# Side-chain swaps in a nanobody against a PemK/MazF family toxin

This site posed a mixed chemical problem. Isoleucines and leucines, which favor burial, lay among lysines, an arginine and exposed backbone groups, which need polar partners when they give up water. The target was a type II toxin-antitoxin system PemK/MazF family toxin from the Bacteroidota/Chlorobiota group, and the binder was a 114-residue nanobody. All structures and outcomes here were computed, not measured.

Target sequence: MKKGDIVIVPFPFTDLSSQKRRPACVLLNTKIDVVLAFISTKLYYEPAFSIRLNPSDENGLKRESIIRIDKIVTLDSELVIGKLGEISSNEILELNNKMISCYRLKNYNP

Starting nanobody: QVQLVESGGGLVQVGGSLRLSCVVSGSISNFISMGWYRQAPGKRREMVADISSDGTTYYAGSVKGRFTISRDNAKKTSYLQMNNVKPEDTGVYYCRLIPRLGYWGQGTQVTVSS

Numbering runs sequentially along each chain and follows no antibody scheme. In the starting model, the nanobody's framework lay against target I8 and I81 to L84, its CDR1 and CDR2 loops met the stretch from target S17 to R21, and CDR3 reached target L16 and I81. Each mutant was made from the best design so far, called the parent. All swaps were in the binder.

## S33→L, Y58→W and R100→M

Binder S33 hydrogen-bonded to target R21, and R100 grazed target L16. Binder Y58 rested against target I8 and R21 and bonded to the arginine's backbone. With these swaps, the complex was predicted to be less stable.

No reliable pose emerged, and the parent was kept. Leucine cannot replace serine's side-chain hydrogen bond, though any of the swaps could have been responsible.

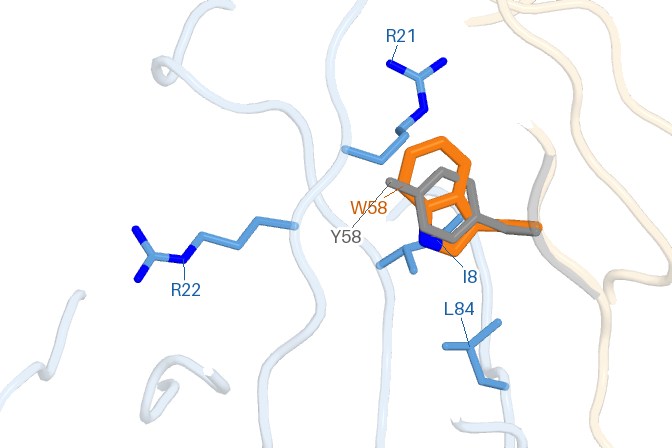
Y58→W overlaid on the parent's pose near target I8, R21 and L84, with the old side chain gray, the new one orange and target residues blue. Throughout, dashed lines are the polar contacts of just the one model drawn; the text counts only contacts that most of the models share.

## I32→L and S33→R

In CDR1, I32 lay against target S17 and Q19, and S33 bonded to target R21. The short version for this pair was a prediction of worse binding.

The mutant could not be placed with confidence. An arginine facing target R21 would plausibly have brought both crowding and charge repulsion.

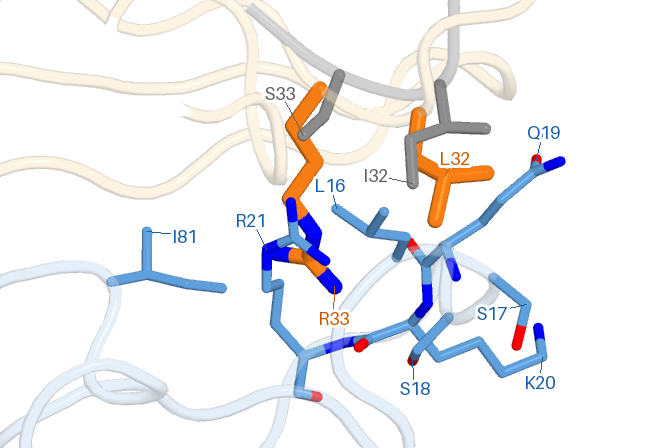
I32→L and S33→R overlaid on the parent's pose, with target S17, Q19 and R21.

## D50→P and R96→L

Binder D50, in CDR2, formed a salt bridge with target R21 and touched target I8 and I81. In CDR3, R96 only brushed target I81. Against this mutant, the parent was expected to remain the better binder.

The binding geometry was uncertain. Proline removed the arginine's charge partner and may also have distorted the binder's backbone.

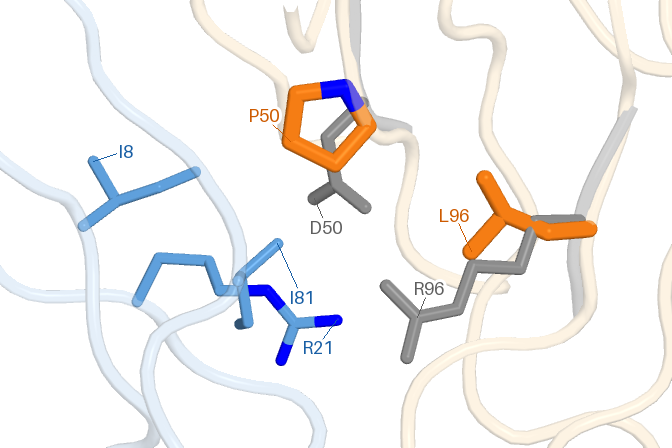
D50→P and R96→L superimposed on the parent's pose, with target I8, R21 and I81.

## R96→I and R100→N

These CDR3 arginines made only glancing contact, R96 with target I81 and R100 with target L16. Once both were replaced, the modelled complex was less stable.

There was no dependable pose, and such light contacts did not explain the loss.

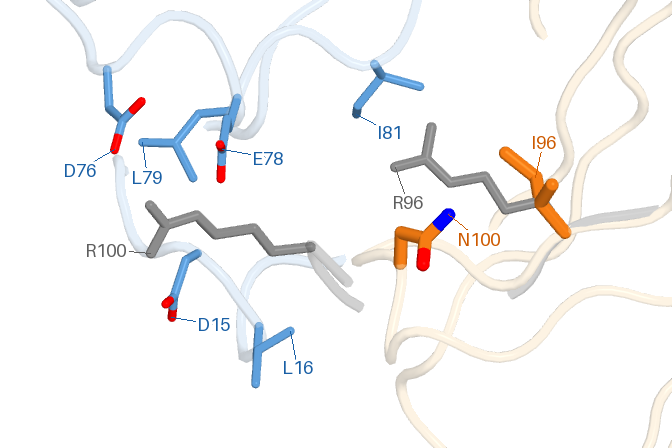
R96→I and R100→N overlaid on the parent's pose, with target D15, L16, E78 and I81.

## S33→D and D54→S

Binder S33 bonded to target R21, while D54 in CDR2 skimmed target Q19. In brief, the forecast was weaker binding.

The mutant had no well-defined placement. An acid near an arginine looks attractive, but binder D50 already paired with target R21, and another carboxylate may have been costly to bury.

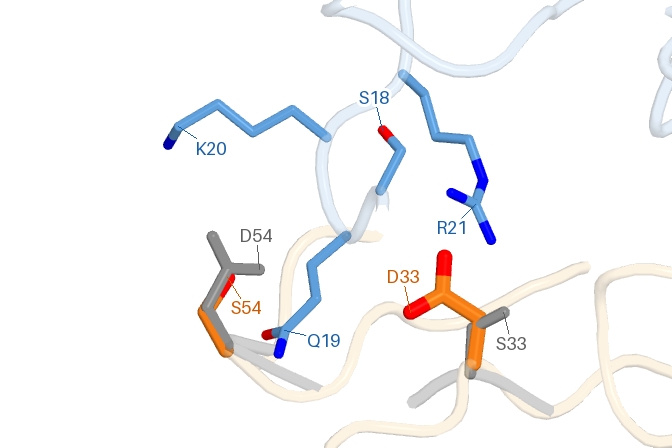
S33→D and D54→S laid onto the parent's pose, with target Q19, K20 and R21.

## D50→Y, T57→V and Y58→W

Binder D50 and Y58 both met target I8 and R21, and the backbone of T57 bonded to target K62. With these CDR2 swaps made, the parent was still predicted to bind better.

No trustworthy pose resulted. Losing the salt bridge while adding aromatic bulk around target R21 was a plausible cause.

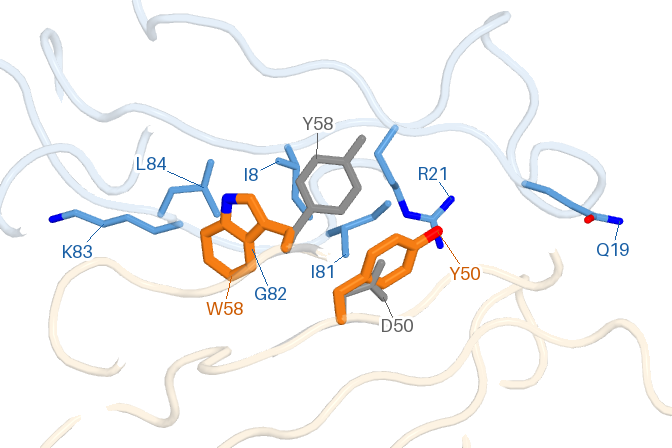
D50→Y and Y58→W overlaid on the parent's pose, with target I8, R21, I81 and L84.

## D54→L, T57→F and R96→Y

Binder D54 and R96 lightly touched target Q19 and I81, respectively, and T57 bonded through its backbone to target K62. Taking on these swaps gave a complex computed to be less stable.

Its contacts could not be assigned. Leucine and phenylalanine may have been poor neighbors for the target's glutamine and lysine.

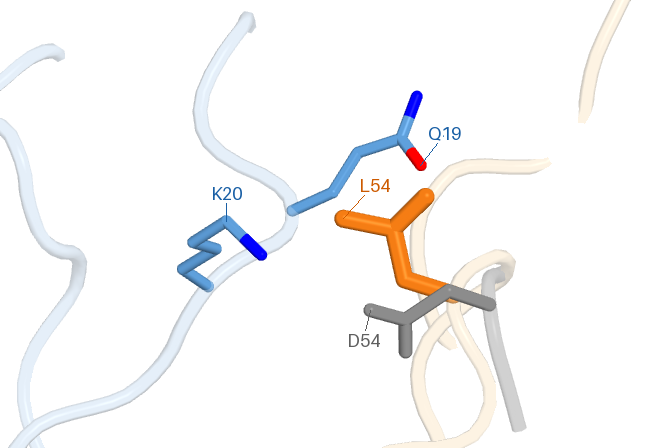
D54→L superimposed on the parent's pose, with target Q19 and K20.

## Y58→L and I98→T

Binder Y58 covered target I8 and R21 and bonded to the latter's backbone, while I98 in CDR3 leaned on target I81. The prediction, in short, was worse binding.

The pose was unreliable. Both replacements were smaller and probably covered less of the target's nonpolar surface.

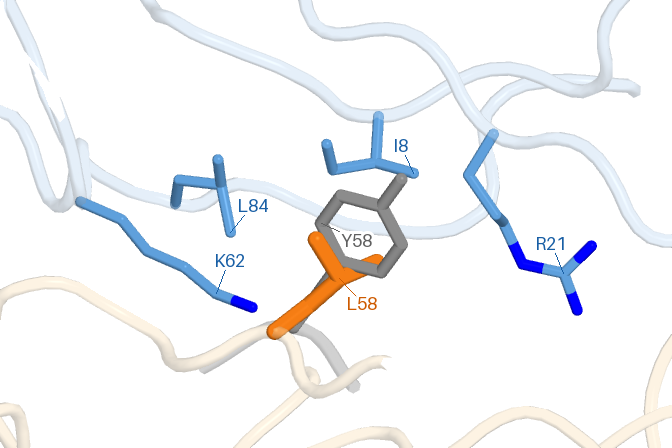
Y58→L with target I8, R21, K62 and L84.

## Y59→H and P99→F

Binder Y59, in CDR2, grazed target G60 and L84, and P99 in CDR3 sat against target L16. In this comparison, the parent kept its predicted advantage.

No clear binding mode appeared. Phenylalanine may have been too large for the space by target L16, although its effect could not be separated from the histidine's.

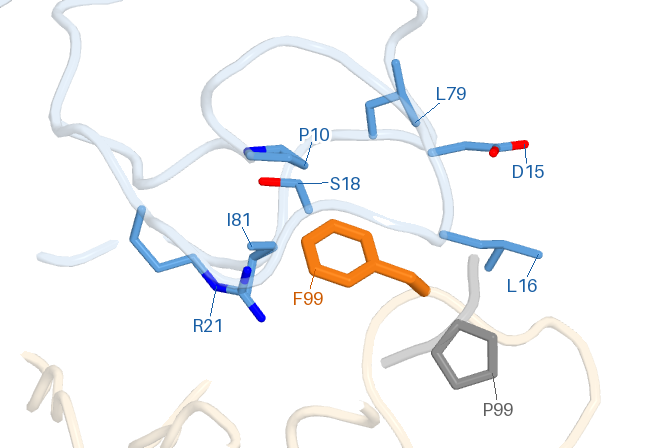
P99→F overlaid on the parent's pose, with target L16, S18, R21 and I81.

## D50→V, Y58→I and R96→W

Binder D50 paired with target R21, Y58 bonded to that residue's backbone, and R96 brushed target I81. With all three swapped, the complex was expected to be less stable.

Its arrangement was uncertain. Valine and isoleucine could offer target R21 neither a charge nor a side-chain hydrogen bond, which probably contributed.

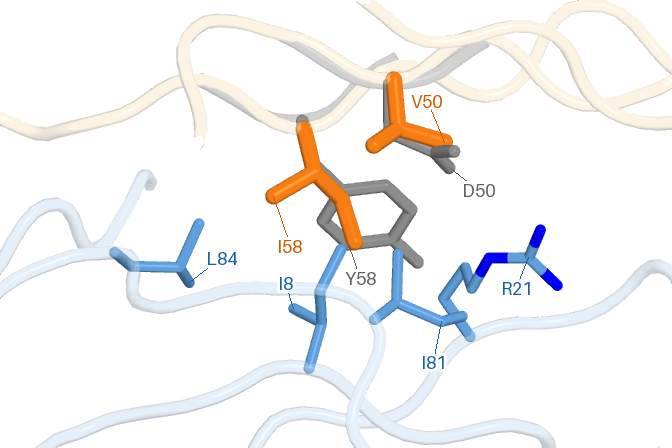
D50→V and Y58→I laid onto the parent's pose, with target I8, R21, I81 and L84.

## F31→N, S52→E and P99→A

Binder F31, in CDR1, had no steady target contact. In CDR2, S52 bonded to the backbone of target Q19, and in CDR3, P99 rested on target L16. The short version was far better predicted binding, and this mutant became the parent.

The new E52 lay along target K20 and R21 and hydrogen-bonded to the arginine's backbone. Binder N31 grazed target Q19, A99 lightly touched target L16 and Q19, and the unchanged S33 gained a bond to the backbone of target Q19. Glutamate's reach and charge plausibly suited this basic stretch, but no swap was tested alone.

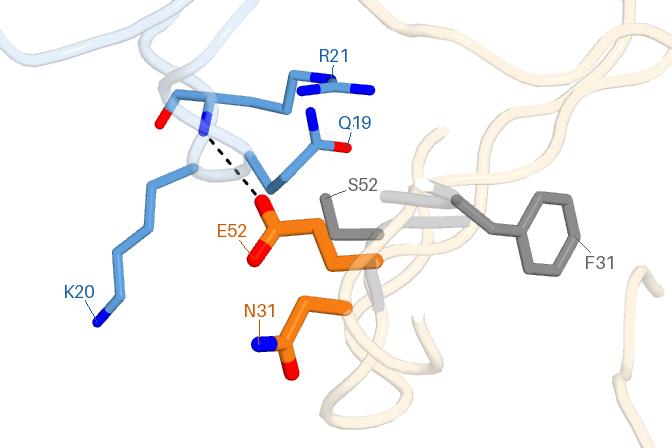
S52→E and F31→N with target Q19, K20 and R21.

## E52→G and A99→N

Binder E52 ran alongside target K20 and R21, and A99 skimmed target L16 and Q19. Set against this mutant, the parent was predicted to be the far better binder.

No credible pose was found. Glycine removed the glutamate's charge and packing surface, a likely cost, and asparagine may have suited target L16 poorly.

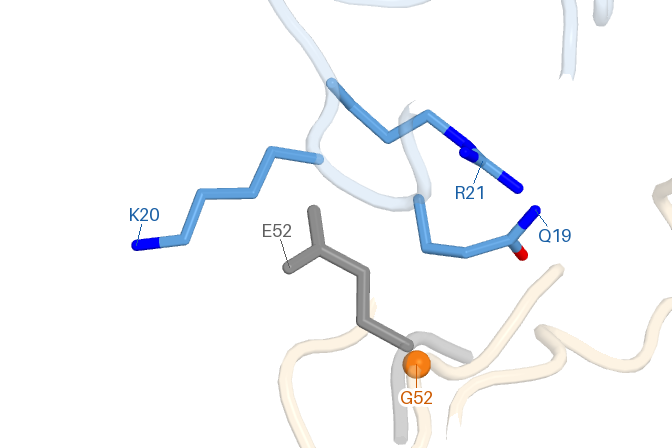
E52→G overlaid on the parent's pose, with target Q19, K20 and R21.

## N31→L, I32→H and D50→Y

Binder N31 and I32 both grazed target Q19, while D50 touched target I8 and salt-bridged to target R21. After these swaps, the modelled complex was far less stable.

Binder Y50 hydrogen-bonded to target R21 and pressed against it and target I81, but the salt bridge was gone. Binder L31 and H32 made no steady contact, and S33 lost its bonds to target Q19 and R21. The tyrosine's contacts apparently could not repay the loss of the charge pair and the CDR1 bonds.

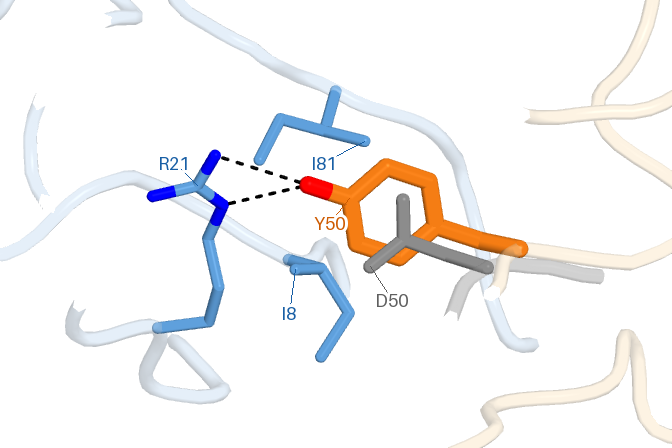
D50→Y with target I8, R21 and I81.

## I98→D, A99→D and G102→N

In CDR3, I98 lay on target I81 and bonded through its backbone to target Q19. Binder A99 brushed target L16 and Q19, and G102 had no steady contact. Put briefly, predicted binding was far worse.

The mutant could not be reliably positioned. Adjacent carboxylates facing the target's leucine and isoleucine would probably have shed water with little compensation.

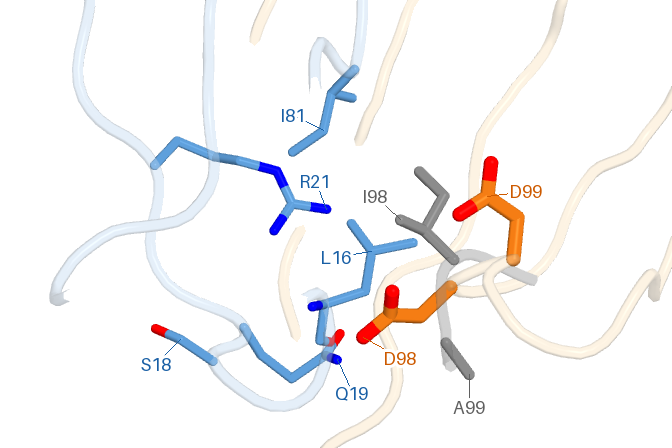
I98→D and A99→D superimposed on the parent's pose, with target L16, Q19 and I81.

## Y59→E and A99→V

Binder Y59 made only faint contact with target G60 and L84, as A99 did with target L16 and Q19. With these swaps, the parent was outperformed in predicted binding, and both were carried forward.

Binder E59 formed a salt bridge with target K62, and T57 gained a hydrogen bond to the same lysine. Binder V99 kept alanine's light contacts. The new charge pair was thus the likelier explanation, though it was not isolated.

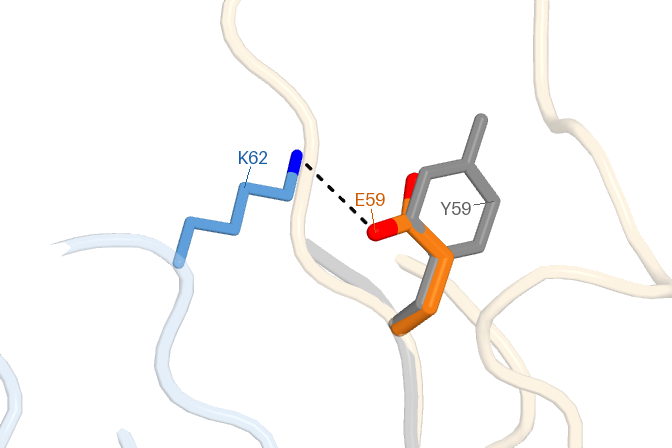
Y59→E with target K62.

## N31→V and Y58→P

Binder N31 skimmed target Q19, and Y58 rested against target I8 and R21. With this pair in place, the complex was computed to be far less stable.

No dependable pose remained. Proline removed the aromatic ring and a backbone NH, so it may have disturbed both the packing and the neighboring binder residues that held target K62.

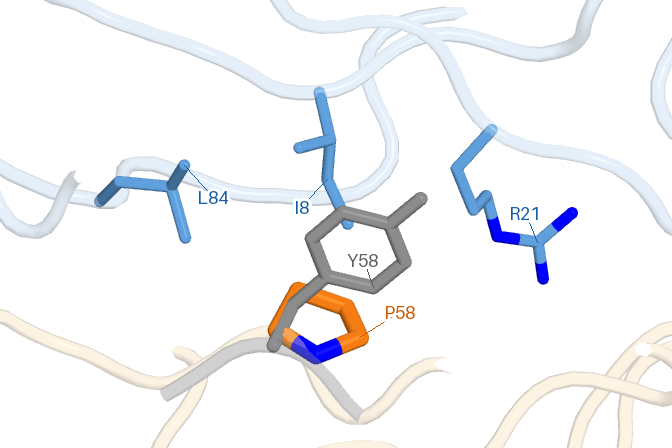
Y58→P overlaid on the parent's pose, with target I8, R21 and L84.

## S33→N, D54→Q and V99→A

Binder S33 hydrogen-bonded with target Q19 and R21, D54 by now formed a salt bridge with target K20, and V99 grazed target L16 and Q19. The short version was better predicted binding, and this mutant became the parent.

Binder N33 bonded to the backbone of target S18 and Q19 and lay against target Q19 and R21. Binder Q54 only brushed target Q19 and K20, as A99 did target L16 and S17. Elsewhere, binder N31 settled against target Q19, S53 bonded to that glutamine, and I98 shifted from target I81 to target L16. A closer fit along this target loop may have outweighed the lost salt bridge, but the gain belonged to the swaps as a set.

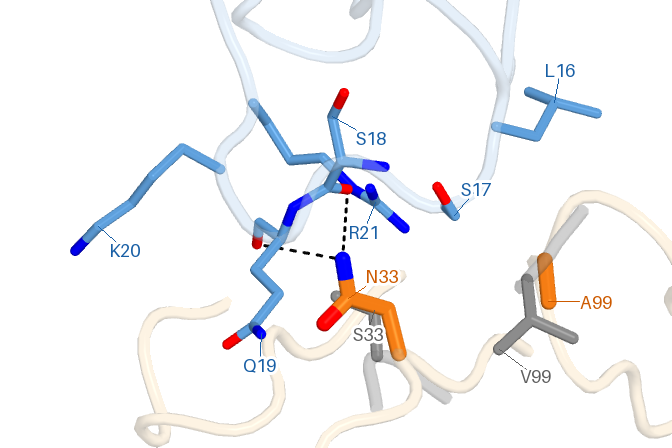
S33→N and V99→A with target L16, S17, S18, Q19 and R21.

## N33→D, S53→D and R96→H

Binder N33 bonded to the backbone of target S18 and Q19, S53 in CDR2 bonded to target Q19, and R96 grazed target L16 and I81. Against this mutant, the parent was expected to bind far better.

The pose was unresolved. Aspartate resembles asparagine in shape but lacks its hydrogen-bond donor, so it may have been unable to hold the target's backbone. The other swaps could also have contributed.

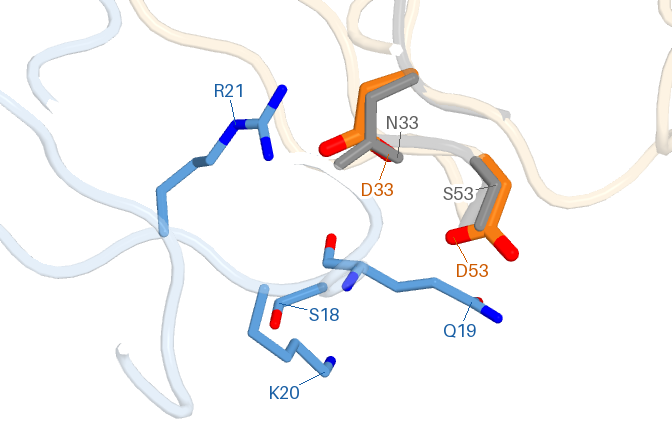
N33→D and S53→D laid onto the parent's pose, with target S18, Q19, K20 and R21.

## The final design

The best design carried F31→N, S33→N, S52→E, D54→Q, Y59→E and P99→A. It was predicted to bind far better than the start, and its interface was modelled with confidence.

Final sequence: QVQLVESGGGLVQVGGSLRLSCVVSGSISNNINMGWYRQAPGKRREMVADIESQGTTYEAGSVKGRFTISRDNAKKTSYLQMNNVKPEDTGVYYCRLIARLGYWGQGTQVTVSS

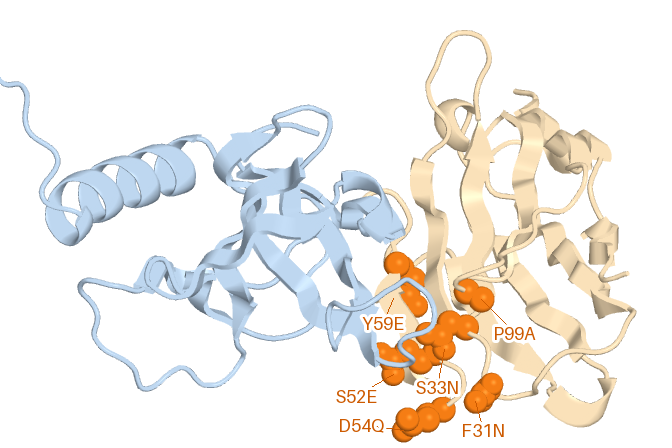
The whole final complex, with the target pale blue, the binder pale orange and side chains that differ from the start as orange spheres.

## What this target wants from a binder

The predictions favored acids placed to meet particular basic residues: binder D50 with target R21, E52 with target K20, and E59 with target K62. Around target S18 and Q19, they favored neutral polar side chains, namely binder N31, N33 and S53.

The nonpolar surface was covered by binder Y58 on target I8 and L84, M47 on target I8 and I81, and I98 on target L16, with a small alanine or valine at binder position 99. Framework residues Y37, G61 and K64 bonded to the target's backbone, but like M47 they were never varied.

Because every mutant combined swaps, the warnings are tentative. The predictions disfavored replacing binder D50 or Y58, stripping the side chain from E52, and putting leucine, arginine or aspartate at position 33. Every mutant lacking binder R96 also fared worse, for reasons its contacts did not reveal. Negative charge was favored where it had a basic partner, while mutants with aspartate at binder positions 33, 53, 98 or 99 were all predicted to bind worse.